The target is an exonuclease domain-containing protein from Gammaproteobacteria.

Target sequence: MTGLIDRVGHVAERLLHPTTHDVLDAAMDQRMVIVDVETTGLDVRRDDLLAIGAVSIQAGRLQLGDAFSVLMDADTTPSPHNMLVHRLTPRLLRGGAPPREALDAFLDFAGHAPLLAYHAPFDAAVLRRAVLKAEHRLIRPVWLDVAEWALMLAPELGPHMPSLDDALNHFDIPLSDRHDALADATATAWLALKLLSLTEAEEPLTLHELRRRLRRHRVLRRWRS

Starting minibinder sequence: GIFKNDKEAQEYIKKMQKLMKENENDADKMLELIRKLLTTAFMDSMLRAAAQDPDFDEPSETAFFLDFLEDYMKDAKEEIEREIKKRQ

Co-folded model of the target and the binder:
Amino acid sequence: MTGLIDRVGHVAERLLHPTTHDVLDAAMDQRMVIVDVETTGLDVRRDDLLAIGAVSIQAGRLQLGDAFSVLMDADTTPSPHNMLVHRLTPRLLRGGAPPREALDAFLDFAGHAPLLAYHAPFDAAVLRRAVLKAEHRLIRPVWLDVAEWALMLAPELGPHMPSLDDALNHFDIPLSDRHDALADATATAWLALKLLSLTEAEEPLTLHELRRRLRRHRVLRRWRS
Amino acid sequence: GIFKNDKEAQEYIKKMQKLMKENENDADKMLELIRKLLTTAFMDSMLRAAAQDPDFDEPSETAFFLDFLEDYMKDAKEEIEREIKKRQ
């Protein structure tokens, strides 16, 4: 019984002290991580996380040597070999990785960087739920929604939230044959770099100011619908 | 939040763990104490996050916590019952 009582105390500590990062005043030339997740479906509470792909941008450039990819395996015994390969190079694991080890590896890759995603509320919810389930702790990284950002700069993509492909076409980003999370994260990174260039052409921004504008845009859009 | 500071939160955890030890042969009381401790810890961190981040998605976080808690309490119940049985 002592073991359970101690473990419950540790879970309570983790719930009290979420993993968070205060990067809001940072300039937009900081390292930022673009994330894409693959799931069995769109229901965050019922569908499983299958894969995570991520790349970084910094100083207005895609960091080609700074990429992450993992396949999830809910039922397989952990394989340390598969996890090590993914930490060092952009590769897909064969057979998948245990959820806790895969999520730890992703969180180590992301570090304190703000996270960007296309339809970020979905990716954020999927990752928050997955980490809570696998590790009994909360994460609260800073998120930016690239889809909202695209719609804010190009309202003609609306009134409905555009697909990634629609946004890529609109901003003249070359379409590729994408069929995994890393490829989608890479395409989203190219889009984010384009949006950043267009936004900073008017004036330099902080992460805080961009998040404020995106929140305002999202609220006004939802109010109208 | 619920707690004034981290010291108060730590004192609460220690108090709840002491109550669990005092009731370790009463499965229903143990489960009640575990649920209360974890829910209180979550609510404290949720209230602090909501106060600090205008983009905080409280409804989603609450739903995910309740799903986690249901699974955790099920596993805890099985362990408690097994440990009580071992003592008999």

All structures and binding changes described here are computed predictions, not laboratory measurements.

What does F3->W, a larger aromatic ring in the binder's opening loop, do to the complex?

Result: The mutant is predicted to bind about as well as the starting design. Tryptophan rests on target L16 just as phenylalanine does, while binder I13 and A41 lose touch with that leucine. The bigger ring finds no new partner, and the starting sequence remains the working design.

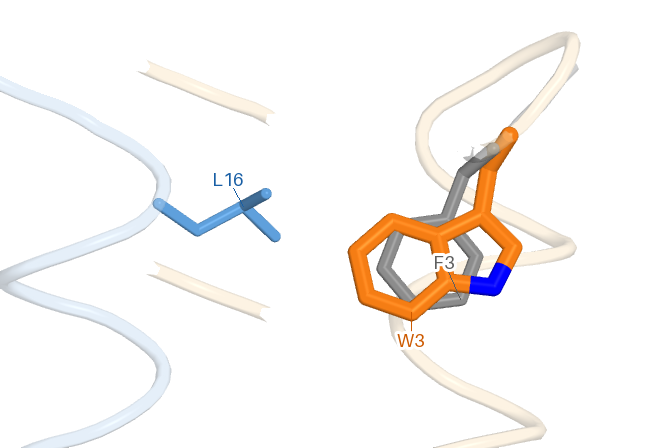
F3->W beside target L16, with the old side chain in gray, the new one in orange and the target in blue. Here and below, any dashes link polar atoms that lie close in one sampled model; the text follows the consensus of the predictions, so the two can differ.

What if A41->S adds a hydroxyl to a small side chain in the binder's second helix?

Result: This substitution is predicted to stabilize the complex, and it enters the working design. Serine sits against target A12 and L16, as alanine does. Elsewhere, binder F65 comes into contact with target L15, and binder D6 ends up near the similarly charged target E13. The added nonpolar contact may help, but the serine's own contacts do not explain the gain.

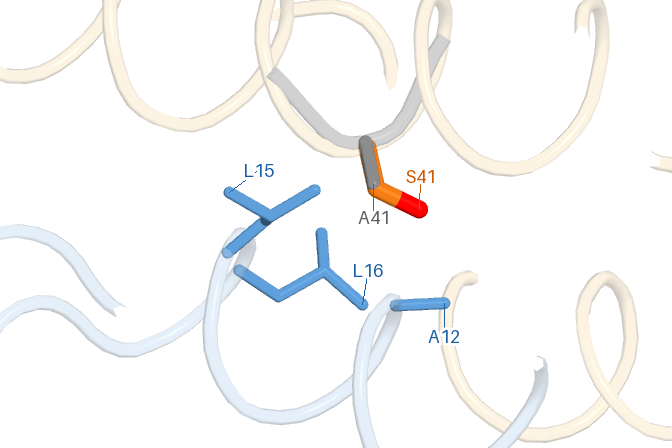
A41->S with target A12, L15 and L16.

Does it matter if E61->D shortens an acidic side chain in the third helix?

Result: Predicted binding is essentially unchanged. Glutamate lies along target R128 and forms a salt bridge with target R140, whereas aspartate pairs its charge with both. Meanwhile, binder S60 loses its hydrogen bond to R128. The exchange appears to be even, and the working design keeps E61.

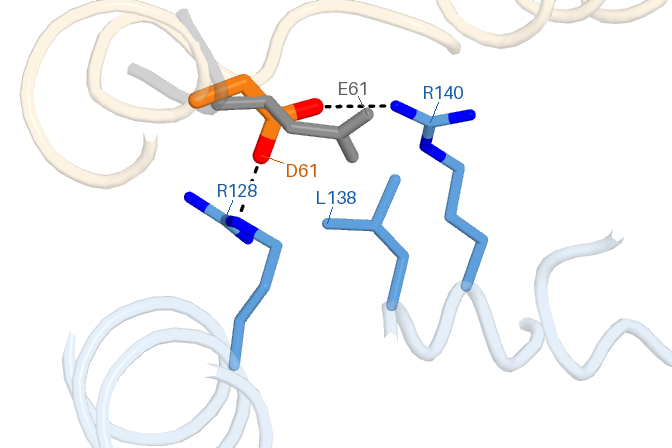
E61->D with target R128, L138 and R140.

How does the first helix take M20->F, a rigid ring in place of a flexible chain?

Result: The mutant is neither a better nor a poorer predicted binder. Either side chain meets target I5 and V8, although with phenylalanine present, binder M30 no longer reaches I5. This nonpolar patch seems to accept both shapes. M20 stays.

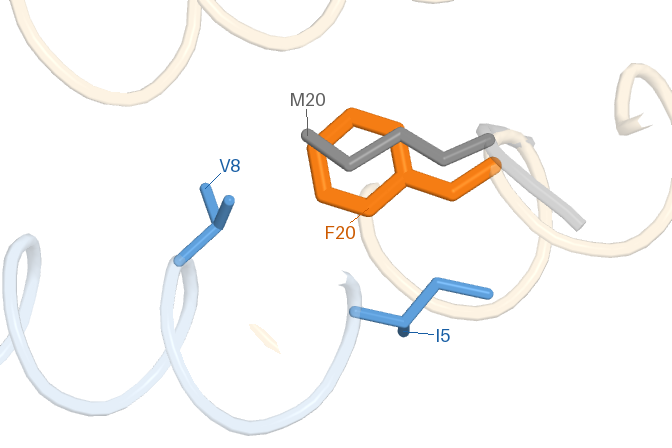
M20->F with target I5 and V8.

What comes of A63->F, which puts a bulky group on the third helix?

Result: The predicted stability of the complex stays about the same. Alanine only grazes target R45, while phenylalanine leans against it, and binder F64 gives up its own contact there. Binder E61 and D67 gain salt bridges to target R128 and K133, respectively, and binder D55 settles against target R211. These additions bring no clear advantage, so A63 is retained.

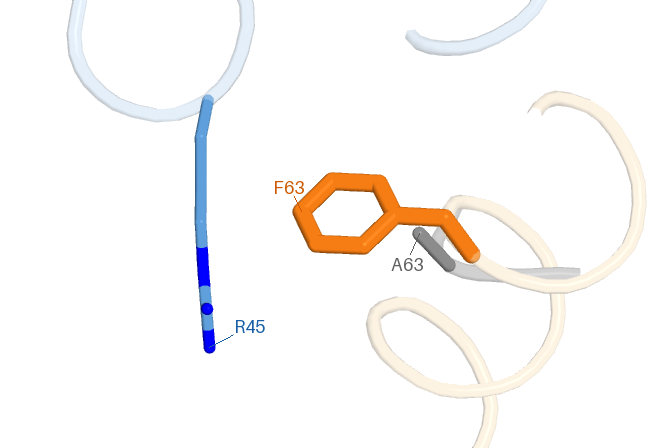
A63->F next to target R45.

What happens with A49->P + F56->Y, both in the loop between the second and third helices?

Result: The pair is predicted to bind better, and both substitutions join the working design. Tyrosine keeps the ring contact with target R140 and adds a hydrogen bond to it. Proline gives up alanine's contact with R140 and has no lasting partner, and the hydrogen bond from binder S60 to target R128 disappears. The new bond could help, as could a loop stiffened by proline, but neither substitution can be credited separately.

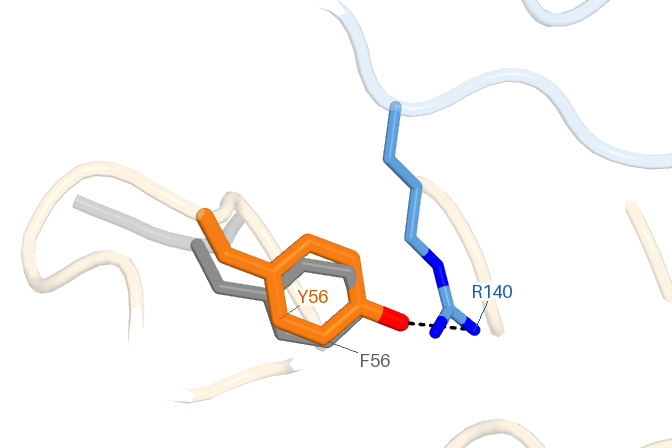
F56->Y next to target R140.

Does E24->Y, trading a charge for a ring in the loop after the first helix, change anything?

Result: There is no appreciable change in predicted binding. Both side chains merely brush target M1, so the position probably lies too far out for its chemistry to count. The working design keeps E24.

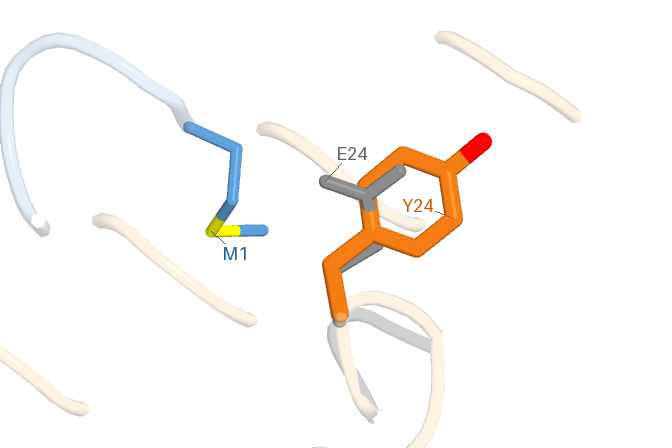
E24->Y near target M1.

How does the binder fare with S41->T + R48->Y, in the second helix and the loop that follows?

Result: This mutant is a poorer predicted binder and is set aside. Threonine still touches target A12 but loses serine's contact with target L16. Arginine's hydrogen bond to the L16 backbone also goes, and tyrosine makes no consistent contact in its place. Binder I13 parts from L16 too, though binder M20 gains contact with target V8. A looser hold around L16 is a plausible cause, whether it comes from the branched threonine, the missing arginine or both.

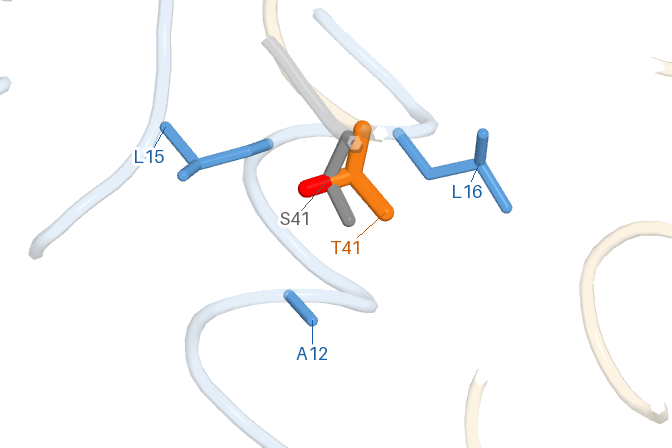
S41->T with target A12, L15 and L16.

What about Y56->V + D67->Y, which takes a ring out of the long loop and adds one to the third helix?

Result: Together they are predicted to destabilize the complex severely, and neither is kept. Valine touches target W143 instead of lying against target R140 and hydrogen bonding to it. At binder position 67, tyrosine rests on target R45 but cannot replace aspartate's salt bridge. Farther away, binder D6 and Q10 lose hydrogen bonds to target H17 and E13, and binder F64 leaves target R128. Depriving the arginines of suitable partners probably contributes, although each substitution's share is unknown.

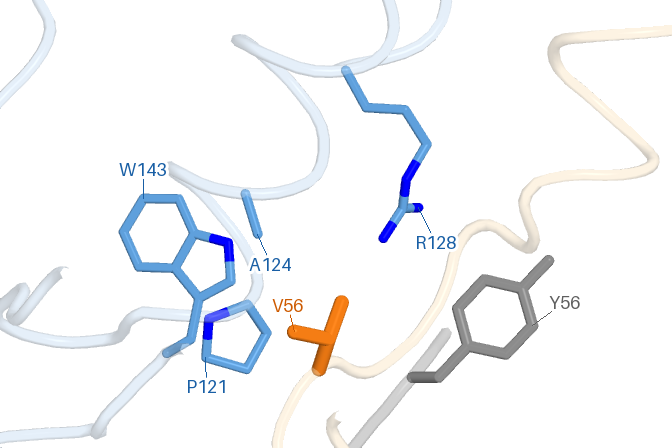
Y56->V, with the old binder overlaid on the new pose, among target P121, A124, R128 and W143.

What follows when F64->A cuts a ring on the third helix back to a methyl group?

Result: The mutant is a better predicted binder and becomes the working design. Phenylalanine touches target V44, R45, A125, R128 and R129, while alanine reaches only R128 and R129. However, binder S60 regains its hydrogen bond to R128, and binder D67 gains a salt bridge with R129. Removing the ring may let polar neighbors approach this arginine-rich surface more easily. The gain comes even though binder Y56 loses its hydrogen bond to target R140, suggesting that this bond is dispensable.

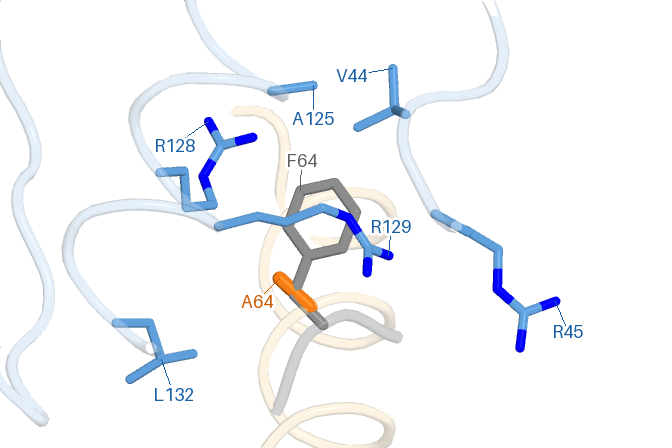
F64->A with target V44, R45, A125, R128, R129 and L132.

Is there a difference when M30->L swaps one nonpolar side chain for another in the second helix?

Result: The two versions are predicted to bind about equally well. Leucine keeps methionine's contact with target M1 but not with target I5, and binder S45 slips away from target L16. These losses seem to be tolerated, but nothing is gained, so M30 stays.

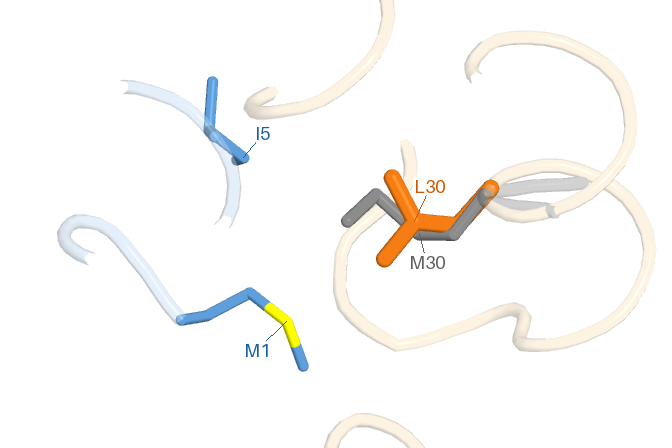
M30->L with target M1 and I5.

How does the complex respond to A64->E + F65->L, side by side on the third helix?

Result: The mutant is predicted to bind far worse, leaving the working design as it is. Glutamate forms a salt bridge with target R128 and lies against target A125 and R129. Leucine touches target L132, whereas phenylalanine reaches target L15. Binder S45 loses a hydrogen bond to target R140, while binder Y56 regains one. Renewed bulk at position 64, loss of the ring at 65, or both may be responsible. An attractive new charge pair evidently does not guarantee a better prediction.

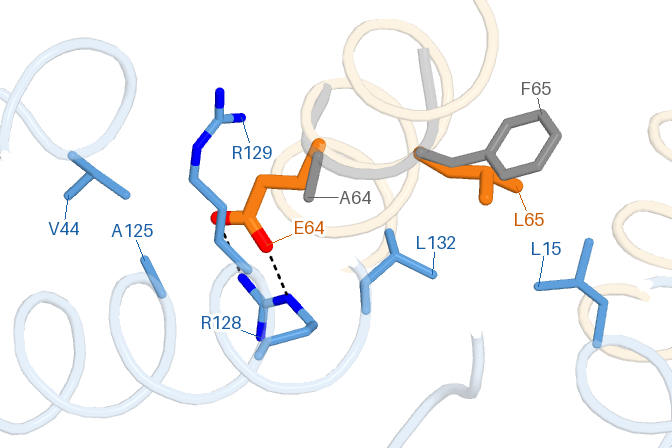
A64->E + F65->L with target L15, V44, A125, R128, R129 and L132.

What is the effect of A51->G, which removes a methyl group from the long loop?

Result: Predicted binding holds steady. Alanine makes only glancing contact with target R140, and glycine has no regular partner, so there seems to be little to lose. A51 is retained.

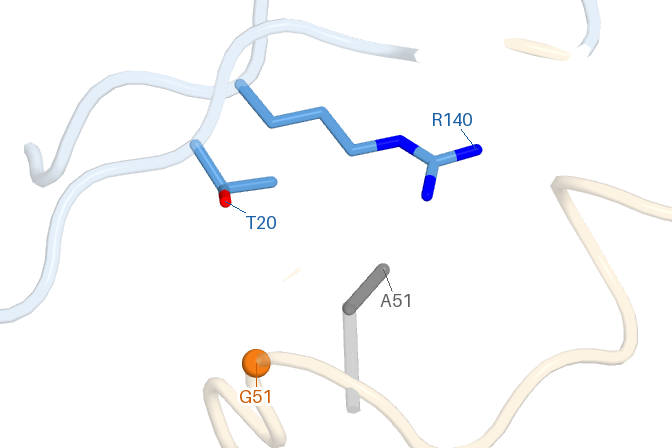
A51->G with target T20 and R140.

Does A63->L, a branched nonpolar side chain on the third helix, shift the balance?

Result: It is predicted neither to stabilize nor to destabilize the complex. Alanine skims target R129, while leucine rests against target R45. As with phenylalanine here, reaching R45 with a nonpolar group brings no evident benefit, and A63 stays.

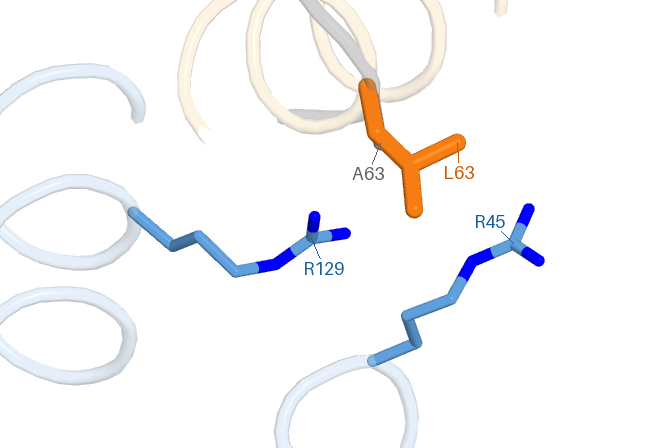
A63->L with target R45 and R129.

What happens when S60->A removes a hydroxyl near the start of the third helix?

Result: The mutant is a comparable predicted binder. Serine's hydrogen bond to target R128 disappears, and alanine scarcely reaches that residue. The bond probably contributes little, perhaps because water can take its place, which also makes it an unlikely sole explanation for the gain from F64->A. The working design keeps S60.

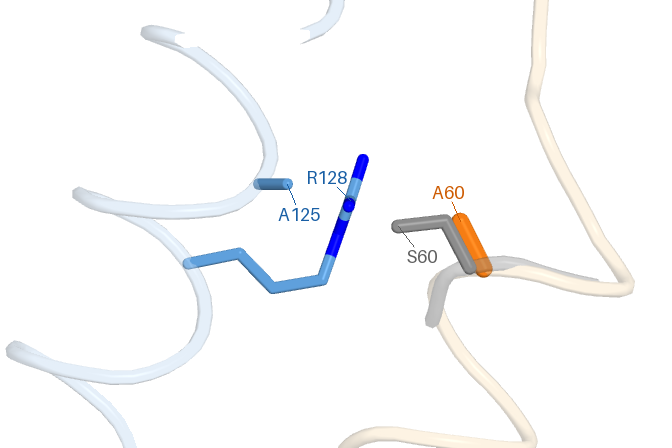
S60->A with target A125 and R128.

The best design overall carries A41->S + A49->P + F56->Y + F64->A and is predicted to bind far better than the start, with a confidently modelled interface.

Its sequence: GIFKNDKEAQEYIKKMQKLMKENENDADKMLELIRKLLTTSFMDSMLRPAAQDPDYDEPSETAAFLDFLEDYMKDAKEEIEREIKKRQ

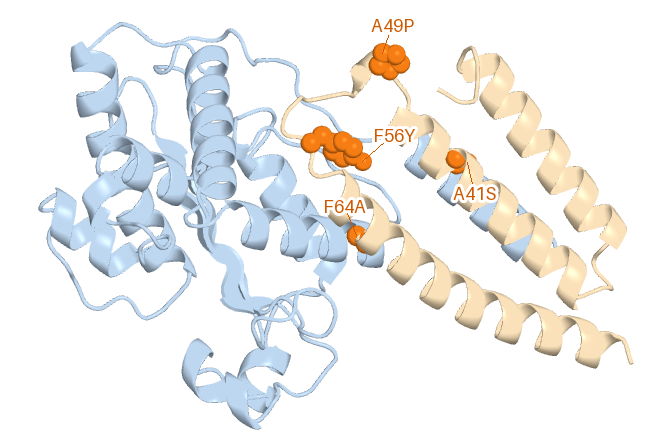
The whole final complex, with the target in pale blue, the binder in pale orange and the side chains that differ from the start as orange spheres.

What, then, does this target want from a binder? The predictions favor nonpolar side chains along the target's N-terminal helix, where binder F3, I13, M20, I34, L37, L38, F65 and Y72 cover target I5, V8, V11, A12, L15 and L16. Nearby, the rings of binder F42 and F68 meet target L138, L132 and H136. Serine is the favored residue among those tried at binder position 41, and binder S45 hydrogen bonds to the target's L15 backbone and to R140.

Around the target's arginines, the predictions favor acidic partners: binder D53 and D55 for the patch of R211, R215 and R218, binder E61 for R140, and binder D67 for R45 and R129. They also favor a small side chain at binder position 64, and tyrosine at 56 against target R140, together with proline at 49. Extra bulk at binder positions 3, 20, 24 and 63 offers no predicted benefit.

The changes to avoid are known only as pairs: threonine at 41 with loss of the arginine at 48, loss of the ring at 56 with loss of the acid at 67, and glutamate at 64 with loss of the ring at 65. The latter two carry the largest predicted penalties.